Side-chain chemistry of a nanobody against a UPF0235 protein

A hydrophobic patch edged with charges asks two things of a binder: it must displace water from the nonpolar surface while leaving nearby polar groups solvated or paired. This site on UPF0235 protein DCX07_04440, from Planctomycetota, posed that problem, with valines and a leucine lying among arginines, acidic residues and exposed backbone.

Target sequence: MRQQAGGVVVAVKAVPGASRDRVVGVLGDCLKIATSTAAEKGKANRALAAALADVLGVSPKSVELVSGPTSPRKEFLVTGLSADEARRRLTEA

Starting nanobody sequence: QLQLVESGGGLVQAGGSMRLSCAASRNIEYFAVGWHRQAPGKQRELVAKIFYGLTSYADSVKGRFTISRDNTKNTVYLQMNSLKVEDTAVYYCAAHNHETKERYWGQGTQVTVSS

Computed backbone of the complex, before any changes:
Amino acid sequence: MRQQAGGVVVAVKAVPGASRDRVVGVLGDCLKIATSTAAEKGKANRALAAALADVLGVSPKSVELVSGPTSPRKEFLVTGLSADEARRRLTEA
Amino acid sequence: QLQLVESGGGLVQAGGSMRLSCAASRNIEYFAVGWHRQAPGKQRELVAKIFYGLTSYADSVKGRFTISRDNTKNTVYLQMNSLKVEDTAVYYCAAHNHETKERYWGQGTQVTVSS
């Protein structure tokens, strides 16, 4: 995860063909997120953003795709959240 | 329903090592799992957390404690090295499912560090 002013950039690797949307792994700082949406890339990107927002406990409006709209490796900007706070929420136990 | 059972606690001399285990009754691969501790008269505090390959530690234990897990055994470990008297506490395992928001606690295991 990469700190920026006003938010954190989160790397995501899309994993298609799942039965539901969820985090299925972490590789380095990259979250692997499975989606149930197979067809249209726009819908898949929205599903990934929603899954990321859910695991971080933020509004979907706070999550913006900023890199890789057609790539399985994507980056999302999460506004209003520091990198340290994002890590804390991901590991919240 | 998920049950967590901690083990491995006991008495150890300062400077020594001990490994705690948290055995889950079913697969917890998708859960964030953590160790908390509570010393007498104090509030329960975070010690270490793990979510897949992401780990987080309290400043007081960094470099001395290591959290790890073995998903084939549904078990999370806390390796505690260079133990200090102030590490004396009941240690609790906790697991959190981000999808369902459910959180589960074990009953705890006592760790006593003598000087």
């Amino acid at each position: 995860m990469r700190q920026q002013a006003g938010g954190v950039v989160v790397a995501v690797k899309a994993v298609p063909g799942a039965s539901r949307d969820r985090v299925v792994g972490v590789l380095g700082d990259c979250l692997k997120i499975a989606t149930s949406t197979a067809a249209e890339k726009g819908k898949a990107n929205r599903a990934l953003a929603a899954a990321l927002a859910d695991v971080l406990g933020v509004s979907p409006k706070s999550v913006e795709l900023v890199s890789g709209p057609t790539s399985p490796r994507k980056e999302f900007l999460v506004t209003g959240l520091s990198a340290d706070e994002a890590r804390r929420r991901l590991t919240e136990a | 329903q998920l049950q967590l059972v901690e083990s491995g606690g006991g008495l150890v001399q300062a400077g020594g090592s001990m490994r705690l285990s948290c055995a889950a009754s079913r697969n917890i691969e998708y859960f964030a799992v953590g160790w908390h501790r509570q010393a007498p008269g104090k509030q329960r505090e975070l010690v270490a957390k793990i979510f897949y390959g992401l780990t987080s530690y309290a400043d007081s234990v960094k470099g001395r404690f290591t959290i790890s897990r073995d998903n084939t055994k549904n078990t999370v470990y806390l390796q505690m090295n260079s133990l200090k008297v102030e590490d004396t506490a009941v240690y609790y395992c906790a697991a959190h499912n981000h999808e369902t928001k459910e959180r589960y606690w074990g009953q705890g295991t006592q760790v006593t560090v003598s000087s």

All structures and binding effects described here were computed, not measured. Numbering runs sequentially along each chain and follows no antibody scheme. Each trial was compared with the parent sequence, meaning the best design up to that point.

Trial 1 made the replacement H98Q in CDR3, and predicted binding was far weaker. The histidine had rested against target V55 and L90 and hydrogen-bonded to the L90 backbone. The variant could not be placed reliably on the target. Glutamine can also form hydrogen bonds, so the flat ring's shape probably mattered.

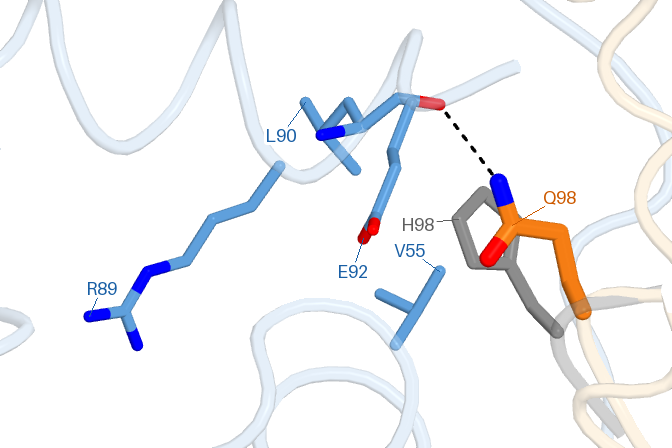
H98Q near target V55, R89, L90 and E92, with the old side chain gray, the new one orange and target residues blue. Dashes in these pictures mark polar contacts in a single prediction; the text goes by what most predictions agree on, which may be fewer bonds.

In trial 2, Y52F in CDR2 gave stronger predicted binding and entered the parent sequence. Both rings lay along the target strand from V23 to V26, but the tyrosine's hydrogen bond to the V23 backbone was lost. That bond may not have repaid the cost of stripping water from the hydroxyl.

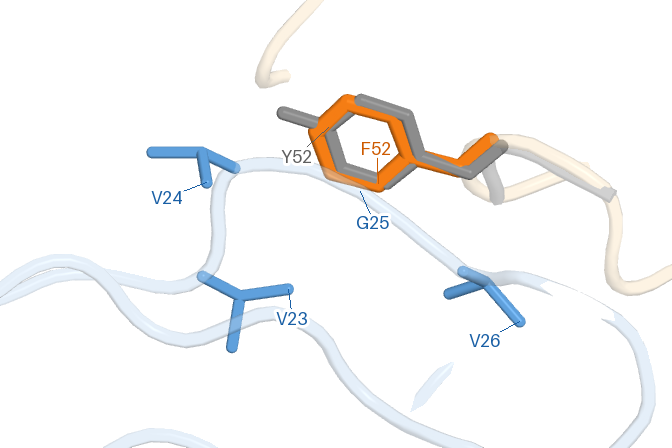
Y52F beside target V23, V24, G25 and V26.

Trial 3 tested L54H, also in CDR2, and predicted binding became much weaker. Leucine had bridged target V26 and L90, whereas the histidine variant had no dependable pose. A polar ring was presumably a poor match for those aliphatic side chains.

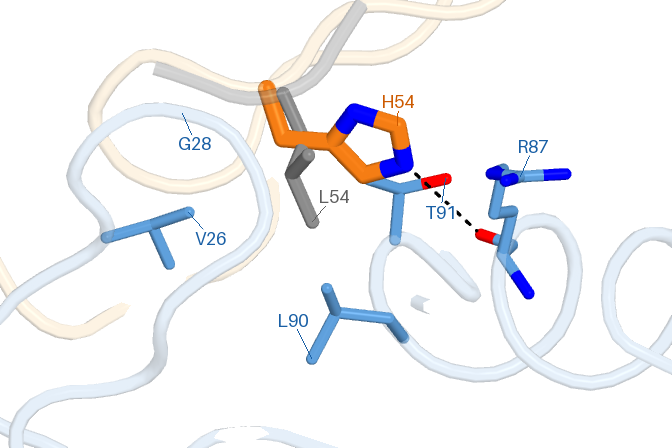
L54H with target V26, R87, L90 and T91.

Y30L/F51N, in trial 4, left predicted binding far weaker. In the parent sequence, Y30 of CDR1 had contacted target R22 and V24, while F51 of CDR2 covered V23, L90 and T91. No trustworthy complex emerged. Losing the phenylalanine's hydrophobic cover was a plausible cause, but the two replacements could not be separated.

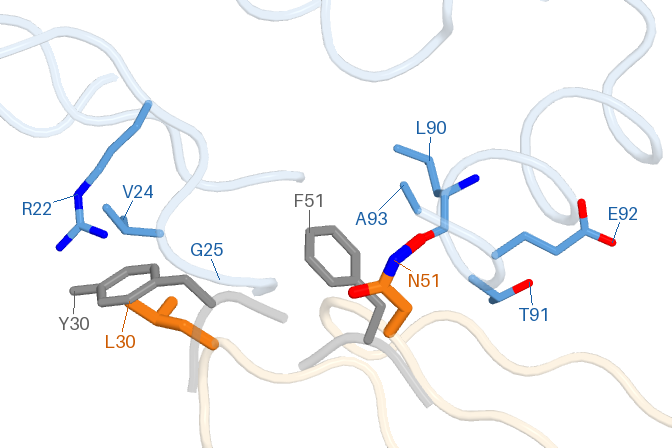
Y30L/F51N with target R22, V24, L90 and T91.

Trial 5 combined A32K/F51W, with much weaker predicted binding. In CDR1, alanine had touched target T91, whereas lysine hydrogen-bonded to the backbone of R89, L90 and E92. Tryptophan kept target V23 and L90 but exchanged T91 for V55. Although contacts also formed elsewhere, binder H36 lost its hydrogen bond to target A93, and binder K49 lost those to R88 and T91. The added bulk may have disturbed the existing fit.

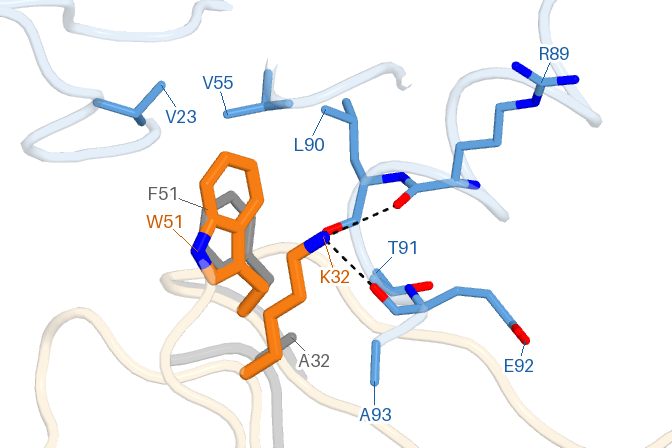
A32K/F51W with target V23, V55 and R89 through A93.

With F52E in trial 6, predicted binding was far weaker. The ring's contact with target V23 through V26 gave way to an uncertain binding mode. A carboxylate is costly to bury, and this valine-rich strand probably offered it little compensation.

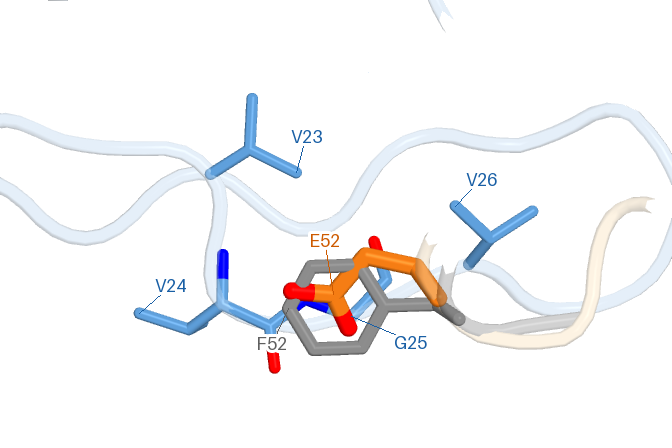
F52E, laid onto the earlier design's pose, beside target V23 through V26.

Trial 7 introduced V33Y in CDR1, and the prediction was for weaker binding. Either side chain only grazed target A93, so the effect was probably indirect. Among other shifts, binder L54 moved from target V26 to R87 and T91, binder Y30 lost target V24, and binder R103 lost its hydrogen bond to the A93 backbone.

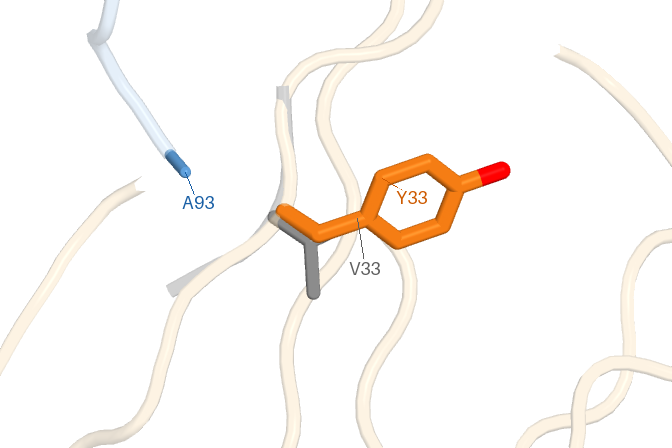
V33Y near target A93.

Trial 8, F51P/K101I, produced much weaker predicted binding. F51 had covered target V23, L90 and T91, while K101 in CDR3 had only marginal contact with target D54 in this parent sequence. The variant's position was unresolved. Proline removes the aromatic ring and constrains the backbone, which could have hurt, though the lost lysine may also have contributed.

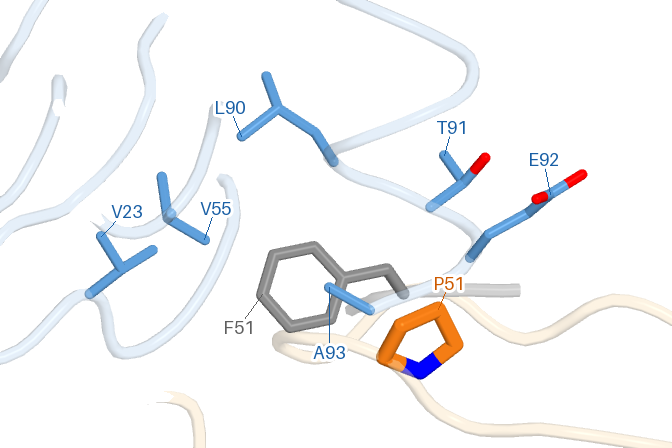
F51P with target V23, V55, L90 and T91.

For A32I/K49H in trial 9, binding was predicted to be far weaker. Both new side chains retained contact with target T91 and reached E92, but histidine at CDR2 position 49 lacked the lysine's hydrogen bond to the target R88 backbone. Binder H36 and H96 also lost their bonds to the backbone of target A93 and E92, and binder H98 lost its packing against L90. As in trial 5, crowding around the target's C-terminal residues was a possible explanation.

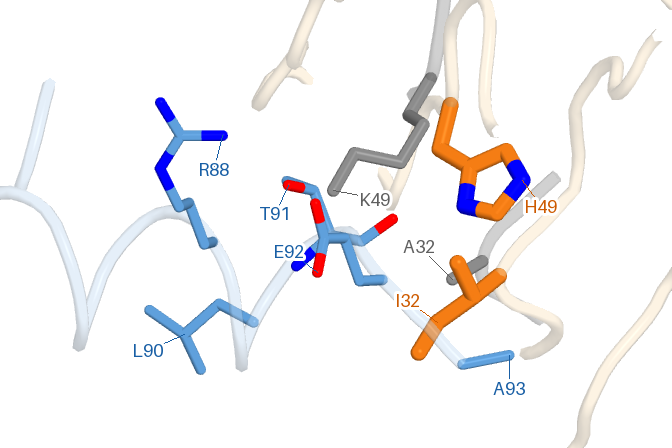
A32I/K49H with target R88 and L90 through A93.

Trial 10 paired G34S/F51H and made predicted binding much weaker. G34 in CDR1 had scarcely reached target A93, in contrast to F51's close fit against V23, L90 and T91. The variant lacked a reliable pose. Histidine may have been too polar for that patch, although the serine's share was unknown.

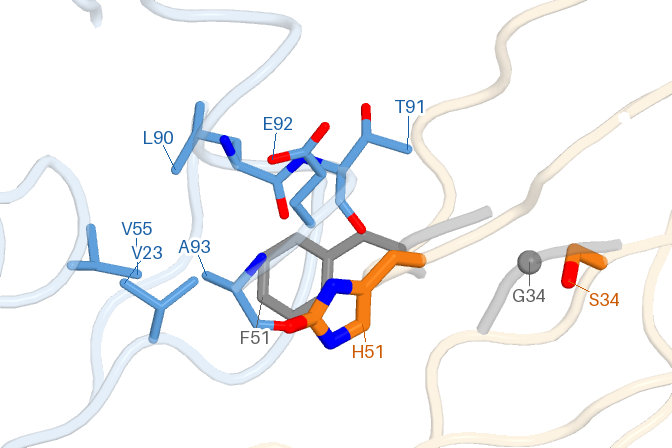
G34S/F51H with target V23, V55 and L90 through A93.

In trial 11, G53F in CDR2 led to far weaker predicted binding. Both residues merely brushed target V26, so the contacts did not explain the result. The loop may have been unable to accommodate so large a side chain.

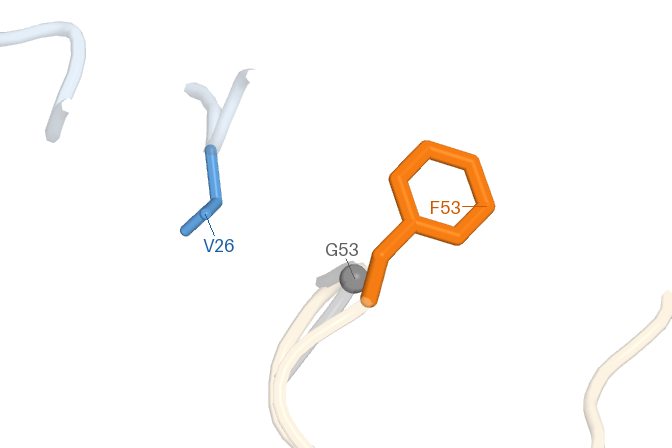
G53F near target V26.

Y30Q/H98I followed in trial 12, and predicted binding was much weaker. The pair removed the tyrosine beside target R22 and V24 and the histidine against V55 and L90, leaving no credible pose. Isoleucine's side chain cannot hydrogen-bond to the L90 backbone, but either replacement could have been responsible.

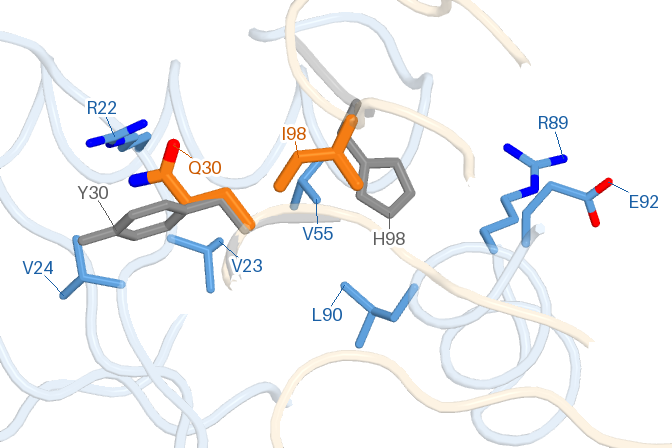
Y30Q/H98I, laid onto the earlier design's pose, with target R22, V24, V55 and L90.

Trial 13 combined G53T/H96W, and predicted binding was stronger, so both were carried forward. Threonine, like glycine, made little contact with target V26 in this model. In CDR3, tryptophan exchanged the histidine's hydrogen bond to the target E92 backbone for packing against that residue. Contact with target A93 was gained by binder K49, while binder R103 stopped packing there. The broader ring may have helped, but neither replacement was tested alone.

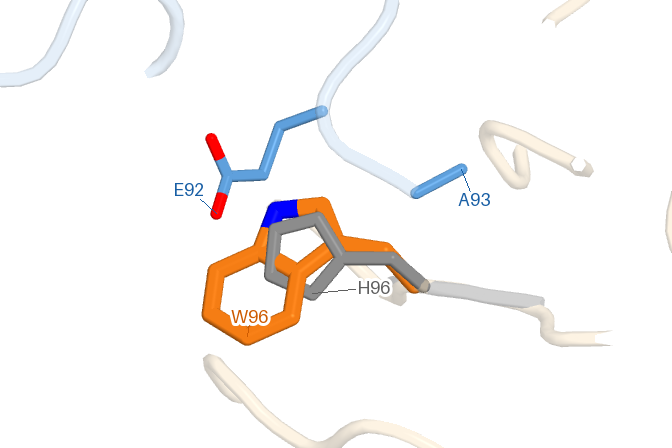
H96W beside target E92 and A93.

With S56M in CDR2, trial 14 gave stronger predicted binding and a new parent sequence. Serine had hardly reached target T91, whereas methionine lay against R87 and R88 on the target helix. Its long, flexible side chain probably suited the nonpolar stems of those arginines. Nearby, binder F51 gained target V26, and binder L54 traded V26 for T91. Binder R103 also added a hydrogen bond to the target E92 backbone.

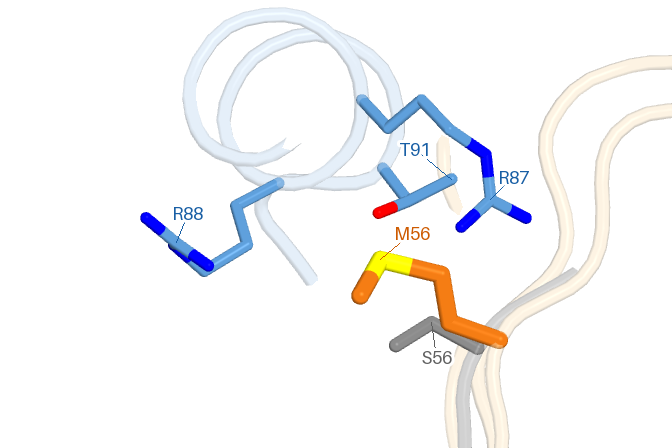
S56M with target R87, R88 and T91.

Trial 15 made the CDR2 replacements F51I/T55V, and predicted binding became far weaker. F51 had by then spanned target V23, V26, L90 and T91, while T55 only skirted R87. The variant could not be positioned with confidence. Hydrophobicity alone may not have sufficed at position 51, though the valine could also have mattered.

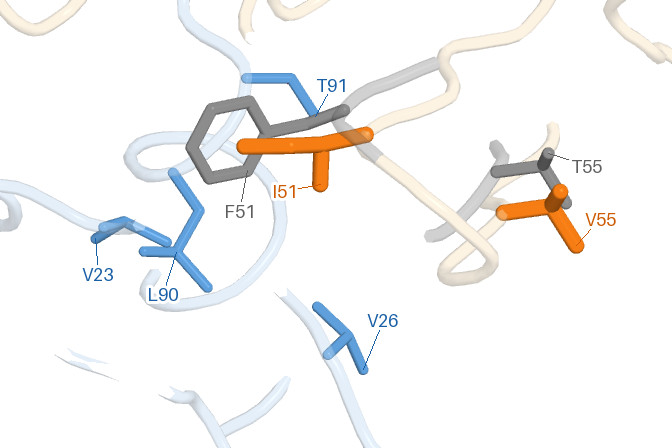
F51I/T55V with target V23, V26, L90 and T91.

In trial 16, Y30F left predicted binding essentially unchanged, and the parent sequence was retained. Both rings contacted target R22 and V24, suggesting that the hydroxyl contributed little.

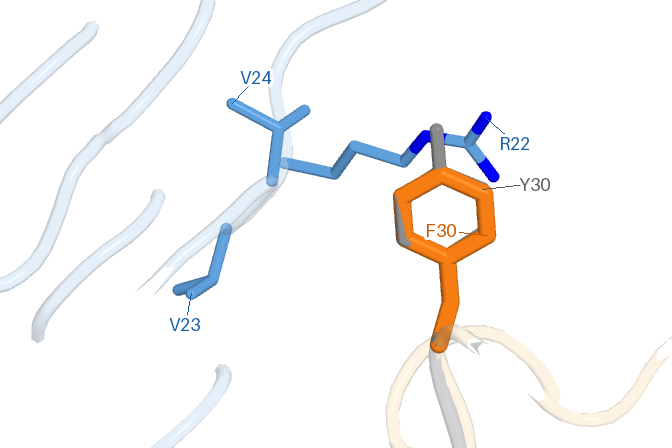
Y30F beside target R22, V23 and V24.

The best design overall came from trial 14 and carried Y52F/G53T/S56M/H96W. Its predicted binding was far stronger than that of the starting nanobody, and its interface was modelled with confidence.

Final nanobody sequence: QLQLVESGGGLVQAGGSMRLSCAASRNIEYFAVGWHRQAPGKQRELVAKIFFTLTMYADSVKGRFTISRDNTKNTVYLQMNSLKVEDTAVYYCAAWNHETKERYWGQGTQVTVSS

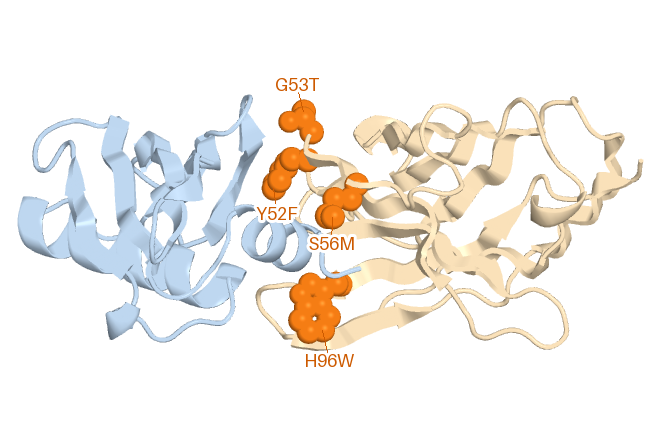
The final complex, with the target pale blue, the binder pale orange and the side chains of Y52F/G53T/S56M/H96W as orange spheres.

For this target, the predictions favored a hydrophobic CDR2 face. Binder F51 bridged the target's strand and helix, F52 followed the strand from V23 to V26, L54 met R87, L90 and T91, and M56 extended to R87 and R88. Phenylalanine outranked tyrosine at position 52, while either served at position 30. Binder T53 and W96 were favored as a pair, with the threonine hydrogen-bonding to the target V26 backbone in the final model and the tryptophan lying against E92.

Around this face, the preferred design kept H98, whose ring combined packing with a hydrogen bond to the target L90 backbone. Binder K49 and framework H36 hydrogen-bonded to target T91 and A93, respectively. Salt bridges joined binder E99 to target R20 and R22, K101 to target D54, and R103 to target E92, although their individual contributions were not isolated.

The predictions argued against an acid at binder position 52, histidine at 54, glutamine at 98, and bulky aromatics at 33 or 53. Every variant that replaced F51 or enlarged A32 also had far weaker predicted binding. Those replacements always came in pairs, so keeping the phenylalanine and the small alanine remained a prudent choice without being a demonstrated requirement.